The target is a nuclear transport factor 2 family protein from Dermabacter.

Target sequence: MTQNPSHDSSSLSRDEDKRLRELAEALQLDVQDFTAEWDAFTAVFTVADGLDGLTLQQVDPIFYLKNGAFTHGVFSRKILEVPVVRYVEARSHDRPFDIAVVFFTYDAETKGIETRVFWDNEAVTFLVTPDTWTSVAQVANPYREKKA

Starting minibinder sequence: MKYLLKAYLEKDGVHTYLSEKDVEFSDEELAGDIFDLGYDVADIIIDELGIDLDPDYFNVNASGQLNKDLSKVDEMKFMFLDLKNAYLVTLIKQ

Predicted structure:
Amino acid sequence: MTQNPSHDSSSLSRDEDKRLRELAEALQLDVQDFTAEWDAFTAVFTVADGLDGLTLQQVDPIFYLKNGAFTHGVFSRKILEVPVVRYVEARSHDRPFDIAVVFFTYDAETKGIETRVFWDNEAVTFLVTPDTWTSVAQVANPYREKKA
Amino acid sequence: MKYLLKAYLEKDGVHTYLSEKDVEFSDEELAGDIFDLGYDVADIIIDELGIDLDPDYFNVNASGQLNKDLSKVDEMKFMFLDLKNAYLVTLIKQ
Repeated sequence: MTQNPSHDSSSLSRDEDKRLRELAEALQLDVQDFTAEWDAFTAVFTVADGLDGLTLQQVDPIFYLKNGAFTHGVFSRKILEVPVVRYVEARSHDRPFDIAVVFFTYDAETKGIETRVFWDNEAVTFLVTPDTWTSVAQVANPYREKKA
Repeated sequence: MKYLLKAYLEKDGVHTYLSEKDVEFSDEELAGDIFDLGYDVADIIIDELGIDLDPDYFNVNASGQLNKDLSKVDEMKFMFLDLKNAYLVTLIKQ
């Protein structure tokens, strides 16, 4: 039995996989502007229903070193809105939601991509604010020590 | 409704005070979502406080995303980030 297939990119349909690849391609443009050294990043996307439909409300890229250091970067919300919203729509399978949070993780060594999508009440636990961003960065850290 | 706006430069976990200003927001501005208010706050800090934000890259990171009536929120926090700088801005209801 799968435990949480809607959170994990390992079970994506063809359409979801296409939207994920399009998102990954769009992110390459923003990643080139980050000049410090990094080993991986997790981009945290916050998607919610706005006045004119789904919008990308926030983009919070966090760049990690294997030694545990991390830095908040900046991606262009303008470039990313369409591919992020399309990915979230595909992952929703037409189910209504108020808010979604996406963790998009890329490892520079392996070129590996993993995503997790959180909906509504689960998404709320990962909202990035000035007070929470470092704790969210720790949760989204691909190098964190895993617990049972 | 009246707020005290405080702006800080954020660098390496240190918040360095820059400026403050008494501001007022209409019922319409407070009825929208916090990100719409955040862009109004960005205009104030750029135009009235002279804070240098890059319009092509700046993003709003805000507290209070789930509040449906911002007039009932006593403190709102915004982080404005571009490729050069990060700023913490707080609105404290008066």

All structures and effects on binding described here are computed predictions, not measurements.

The first design carries L83K and is predicted to bind worse than the start. Binder L83 lies in a loop and grazes target V74, whereas the lysine finds no steady partner. Binder Y39 gains packing against target R77, but this does not compensate. In this background, a charged side chain with nothing to contact seems a poor exchange for even a marginal hydrophobic contact.

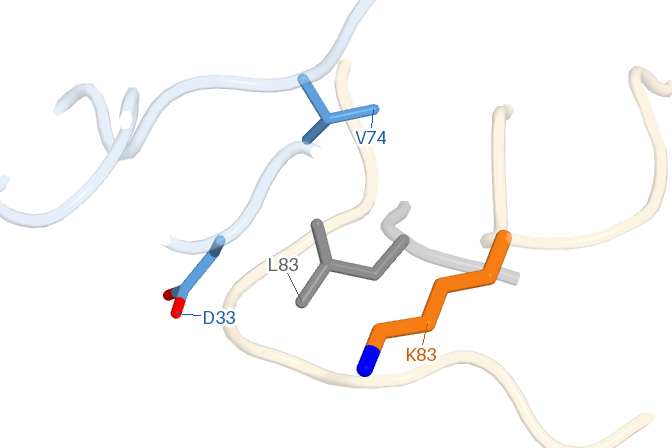
L83K near target D33 and V74, with the old side chain in gray, the new one in orange and target residues in blue. Throughout, dashed lines are the polar contacts of just the one model drawn; the discussion ignores those that don't recur across predictions.

A62S leaves predicted binding about the same, and the start remains the running best. In strand 3 of the binder, alanine and serine both only brush target T129. The added hydroxyl makes no new contact, and the position appears to accept either small side chain.

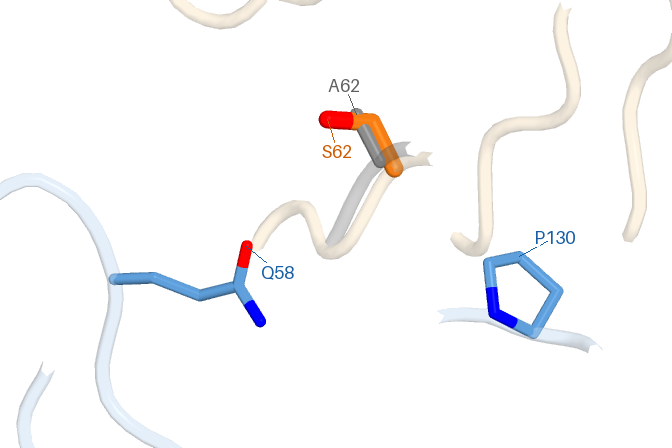
A62S, shown with target Q58 and P130.

With K77L, the design is far inferior by the score. Binder K77, in strand 4, rests against target P130 and forms a salt bridge with target D131. With leucine in its place, the binder can no longer be positioned on the target with confidence. Leucine is nonpolar like the lysine stem but lacks the positive tip, so loss of the salt bridge is the likely cause.

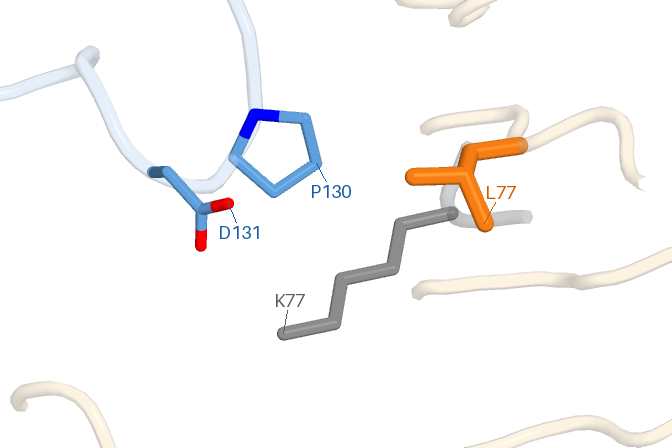
K77L, shown with target P130 and D131.

The F35N design is predicted to bind worse than the running best. From helix 2, binder F35 lies against target Q57 and Q58. Asparagine stays in contact with Q57 and hydrogen-bonds to its backbone, but gives up the packing on Q58. Elsewhere, binder N59 gains a hydrogen bond to the backbone of target V59, while binder Q65 loses its bond to target Q58. The new polar contacts apparently do not replace the broad face of the ring.

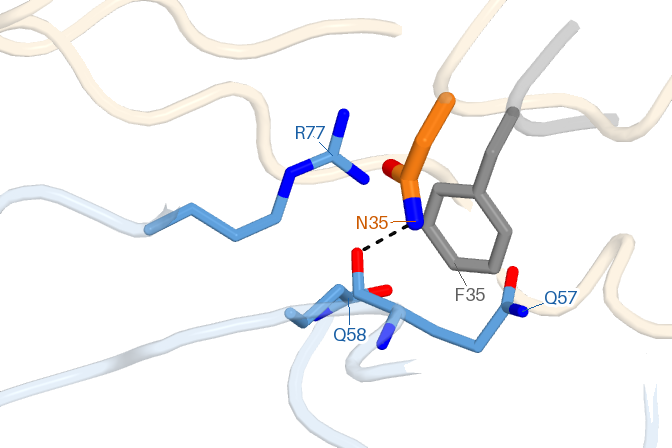
F35N, shown with target Q57, Q58 and R77.

F35L, at the same position, is also inferior to the start by the score. Leucine scarcely reaches target Q57 and Q58, although binder N59 again bonds to the backbone of target V59. Since a polar and an aliphatic replacement both fall short, the size and flat shape of phenylalanine probably matter more than hydrophobicity alone.

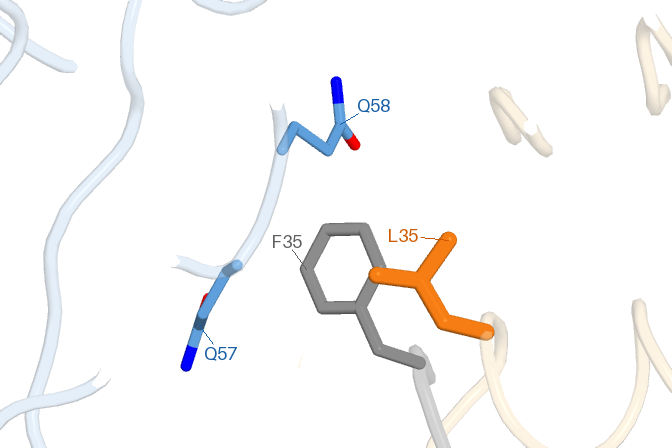
F35L, shown with target Q57 and Q58.

For K77V, predicted binding is far worse. As with leucine, no reliable placement of the binder emerges, so there are no new contacts to interpret. Valine is short and uncharged, and the two results together suggest that this site needs the reach and positive charge of lysine to pair with target D131.

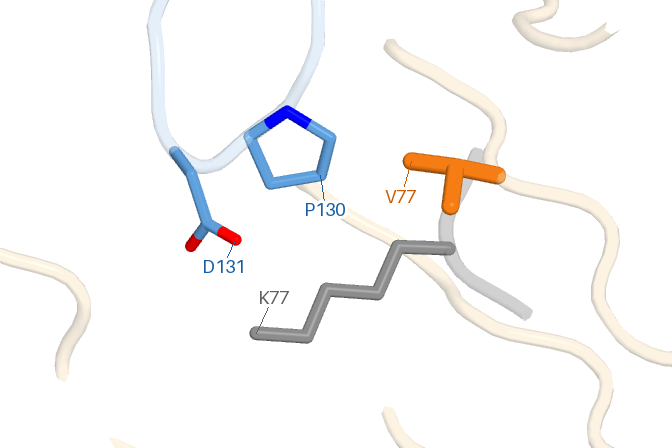
K77V, shown with target P130 and D131.

The N61V design is far superior by the score and becomes the running best. Binder N61, in strand 3, makes only glancing contact with target T129 and P130, whereas valine packs against the loop stretch of V128, T129 and P130. Binder Y57 also gains hydrogen bonds to target D30 and the backbone of target V74, and binder N59 now packs against V74. Valine is nonpolar and β-branched, which suits a strand, and its closer fit plausibly helps seat the neighboring binder residues.

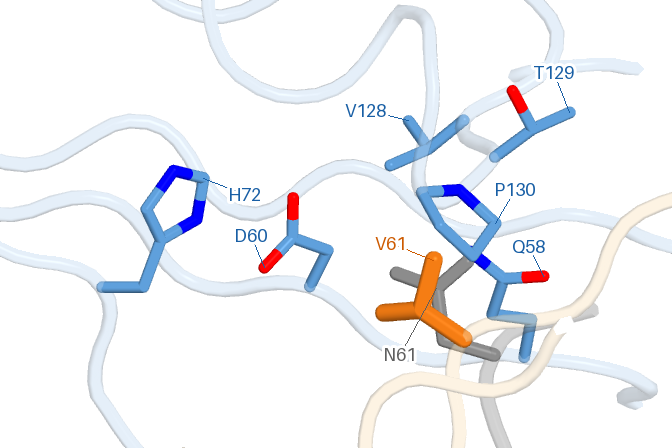
N61V, shown with target Q58, D60, H72, V128, T129 and P130.

Q65M, made with N61V in place, is about level with the running best by the score and is not kept. In a binder loop, Q65 hydrogen-bonds to target Q58 and the V128 backbone and leans on target L127. Methionine instead packs against target T46, Q57 and I99. Binder Y57 gains contact with target F75, and binder V61 and A62 with target Q58, while binder L81 and L83 lose their packing on target W133 and V74, respectively. These gains and losses seem to cancel.

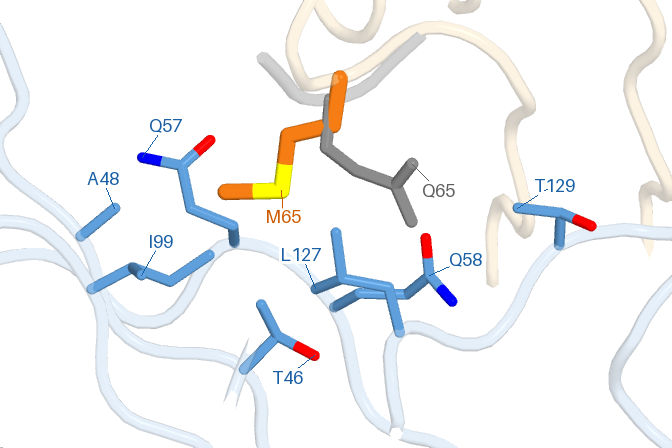
Q65M, shown with target T46, A48, Q57, Q58, I99, L127 and T129.

L83K, now in the N61V background, leaves predicted binding essentially unchanged and is not carried forward. Here binder L83 packs against target V74, and the lysine moves onto target D33, while binder Q65 loses its hydrogen bond to target Q58. No salt bridge appears, but having a partner may explain why lysine is tolerated here although it is unfavorable in the starting design.

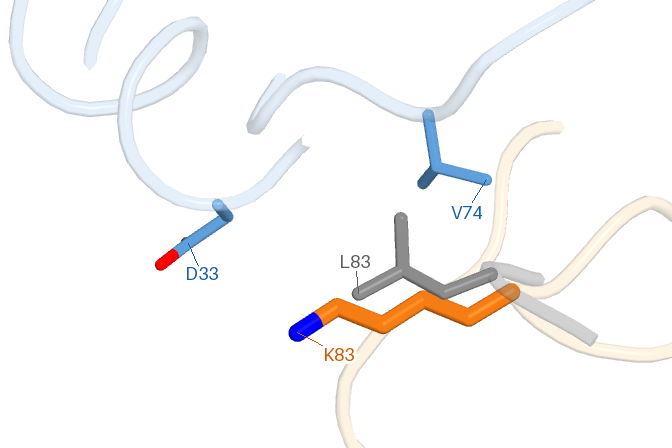
L83K in the N61V background, shown with target D33 and V74.

With F58S, the binder is predicted to bind far worse. Phenylalanine and serine at this loop position both merely skim target V74, so direct contact explains little. The adjacent binder Y57, however, loses its hydrogen bonds to target D30 and the V74 backbone. New contacts from binder V61 and A62 to target Q58, and from binder K77 to target D131, do not make up for this. The ring probably supports the loop conformation that presents Y57.

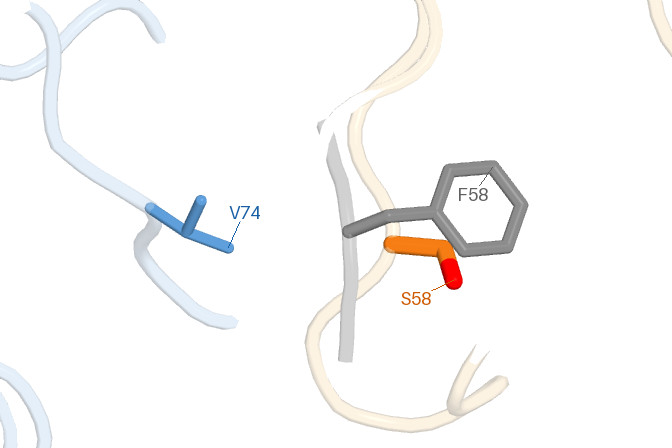
F58S, shown with target V74.

The L81I design is predicted to bind better, making N61V+L81I the running best. In strand 4, binder L81 packs against target H72 and W133, and isoleucine retains only H72. Meanwhile, binder V61 gains packing on target Q58, and the backbone of binder A62 hydrogen-bonds to the same residue. These contacts also arise in designs that do not improve, so they are unlikely to be the whole explanation. The β-branched isoleucine may steady its strand and allow them without disturbing the rest of the interface.

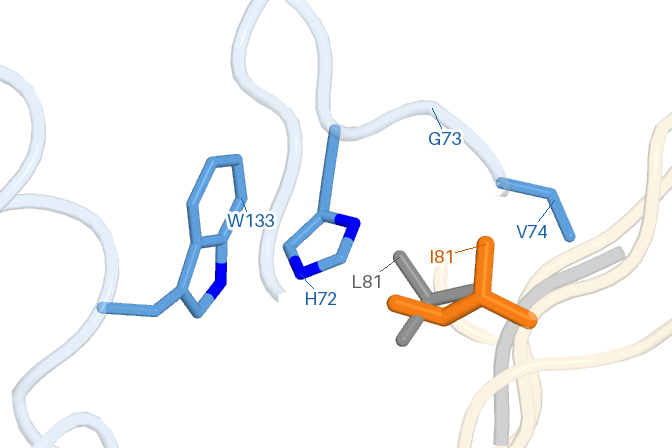
L81I, shown with target H72, G73, V74 and W133.

Adding L88I makes no appreciable difference by the score, and leucine stays. Binder L88, in strand 5, sits against target P130, which isoleucine hardly reaches. This contact seems dispensable, perhaps because other binder side chains also cover the proline.

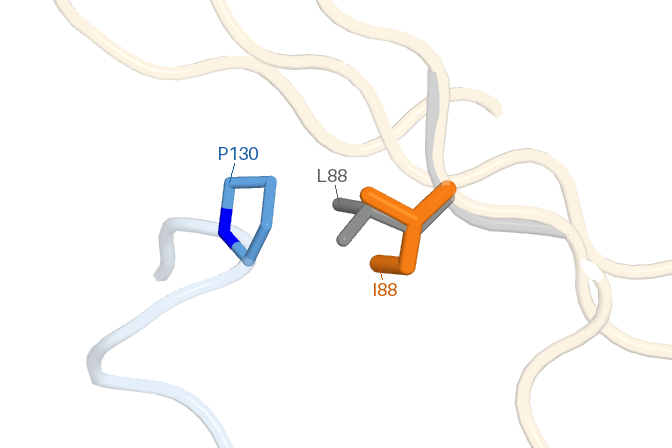
L88I, shown with target P130.

V60P gives a design far inferior to the running best by the score. Both residues, in binder strand 3, have only faint contact with target Q58, so the contacts do not explain the result. Proline lacks an amide hydrogen and restricts the backbone, and it may distort the strand that carries binder N59, V61 and A62.

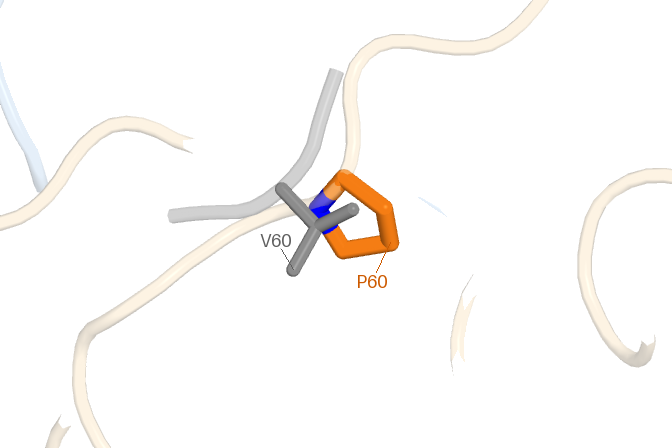
V60P, with no target residue close enough to be drawn.

The F58Y design is predicted to bind about as well as the running best and is not adopted. Tyrosine, like phenylalanine, only grazes target V74, and binder L88 loses its packing on target P130 at no evident cost. Set beside F58S, this supports the inference that the binder loop needs a bulky ring here, with or without a hydroxyl.

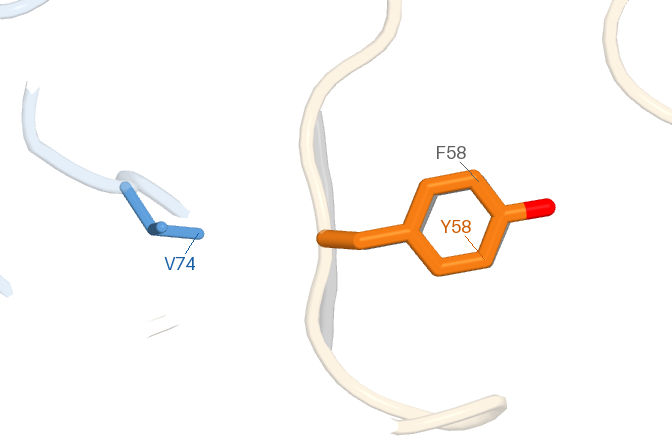
F58Y, shown with target V74.

With A62Q, predicted binding is far worse. Binder A62 hydrogen-bonds to target Q58 through its backbone, and the glutamine design yields no dependable bound arrangement. Given that serine is tolerated in the starting design, size is the likely problem: a long side chain may not fit where the strand approaches the target so closely.

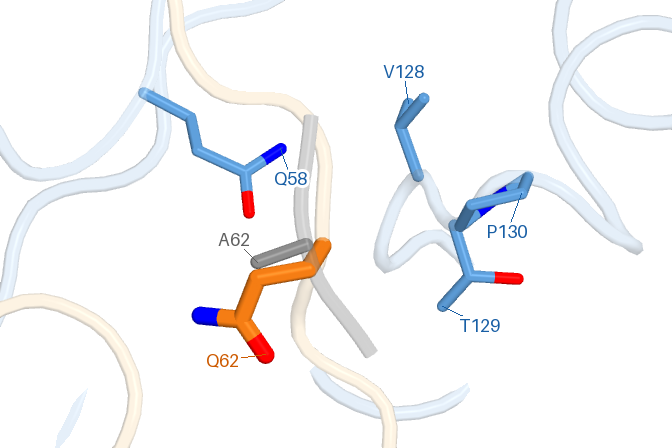
A62Q, shown with target Q58, V128, T129 and P130.

Y39Q is on a par with the running best by the score and is not retained. Binder Y39, in helix 2, hydrogen-bonds to target R77, whereas glutamine makes no lasting target contact. Binder V61 gains packing on target H72, and binder L88 loses it on target P130. The bond to R77 appears to contribute little, or to be readily offset.

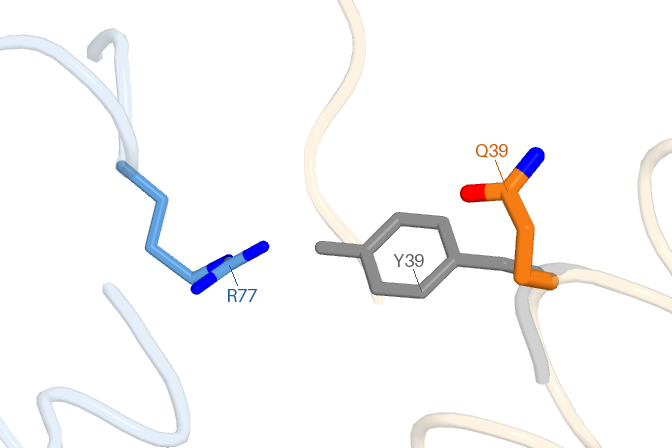
Y39Q, shown with target R77.

The D82M design is inferior by the score. Aspartate and methionine at this binder loop position are both at the margin of contact with target V74. The visible change is at binder Y57, which loses its hydrogen bond to target D30 and its packing against target S76. The aspartate may therefore act indirectly, helping to hold the binder loops in an arrangement that suits Y57.

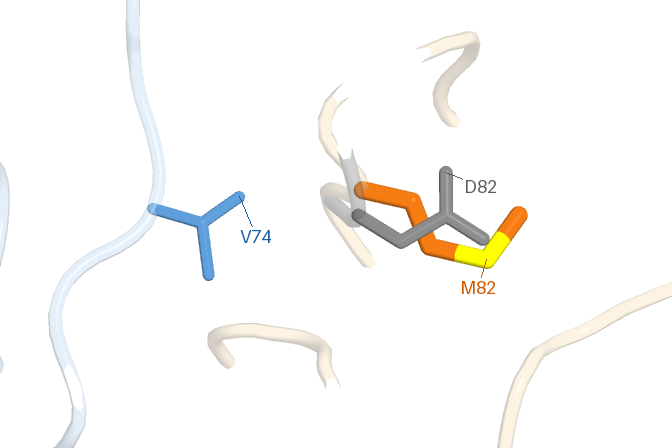
D82M, shown with target V74.

The best design overall is N61V+L81I. It is predicted to bind far better than the start, and its interface is modelled with confidence.

Final sequence: MKYLLKAYLEKDGVHTYLSEKDVEFSDEELAGDIFDLGYDVADIIIDELGIDLDPDYFNVVASGQLNKDLSKVDEMKFMFIDLKNAYLVTLIKQ

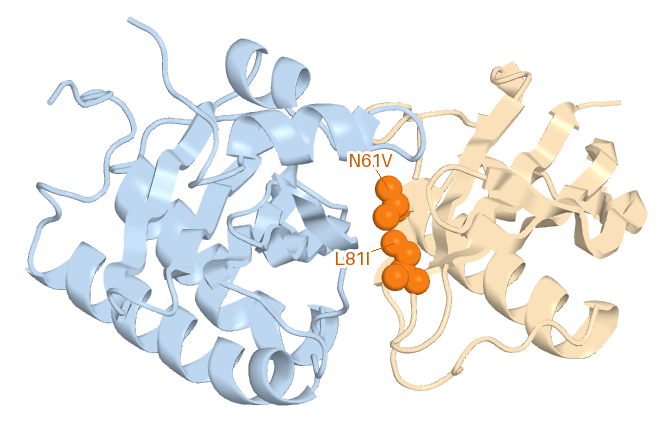
The final complex, with the target in pale blue, the binder in pale orange and the side chains changed by N61V+L81I as orange spheres.

The predictions favor a binder that sets compact, β-branched hydrophobic side chains against this target: valine at position 61 on target Q58 and the V128 to P130 loop, and isoleucine at 81 on target H72. They also favor lysine at 77 to pair with target D131, an aromatic ring at 35 over target Q57 and Q58, and a small residue at 62, whose backbone bonds to target Q58. The hydrogen bonds from binder Y57 to target D30 and the V74 backbone accompany better predicted binding, and they seem to rely on an aromatic residue at binder position 58, with help from aspartate at 82.

Binder positions 39, 65 and 88 tolerate the replacements tried, while lysine at 83 is tolerated only in the N61V background. The changes to avoid, according to the predictions, are an uncharged aliphatic residue at 77, a smaller nonaromatic one at 35 or 58, a long side chain at 62, methionine at 82, and proline in the strand at 60.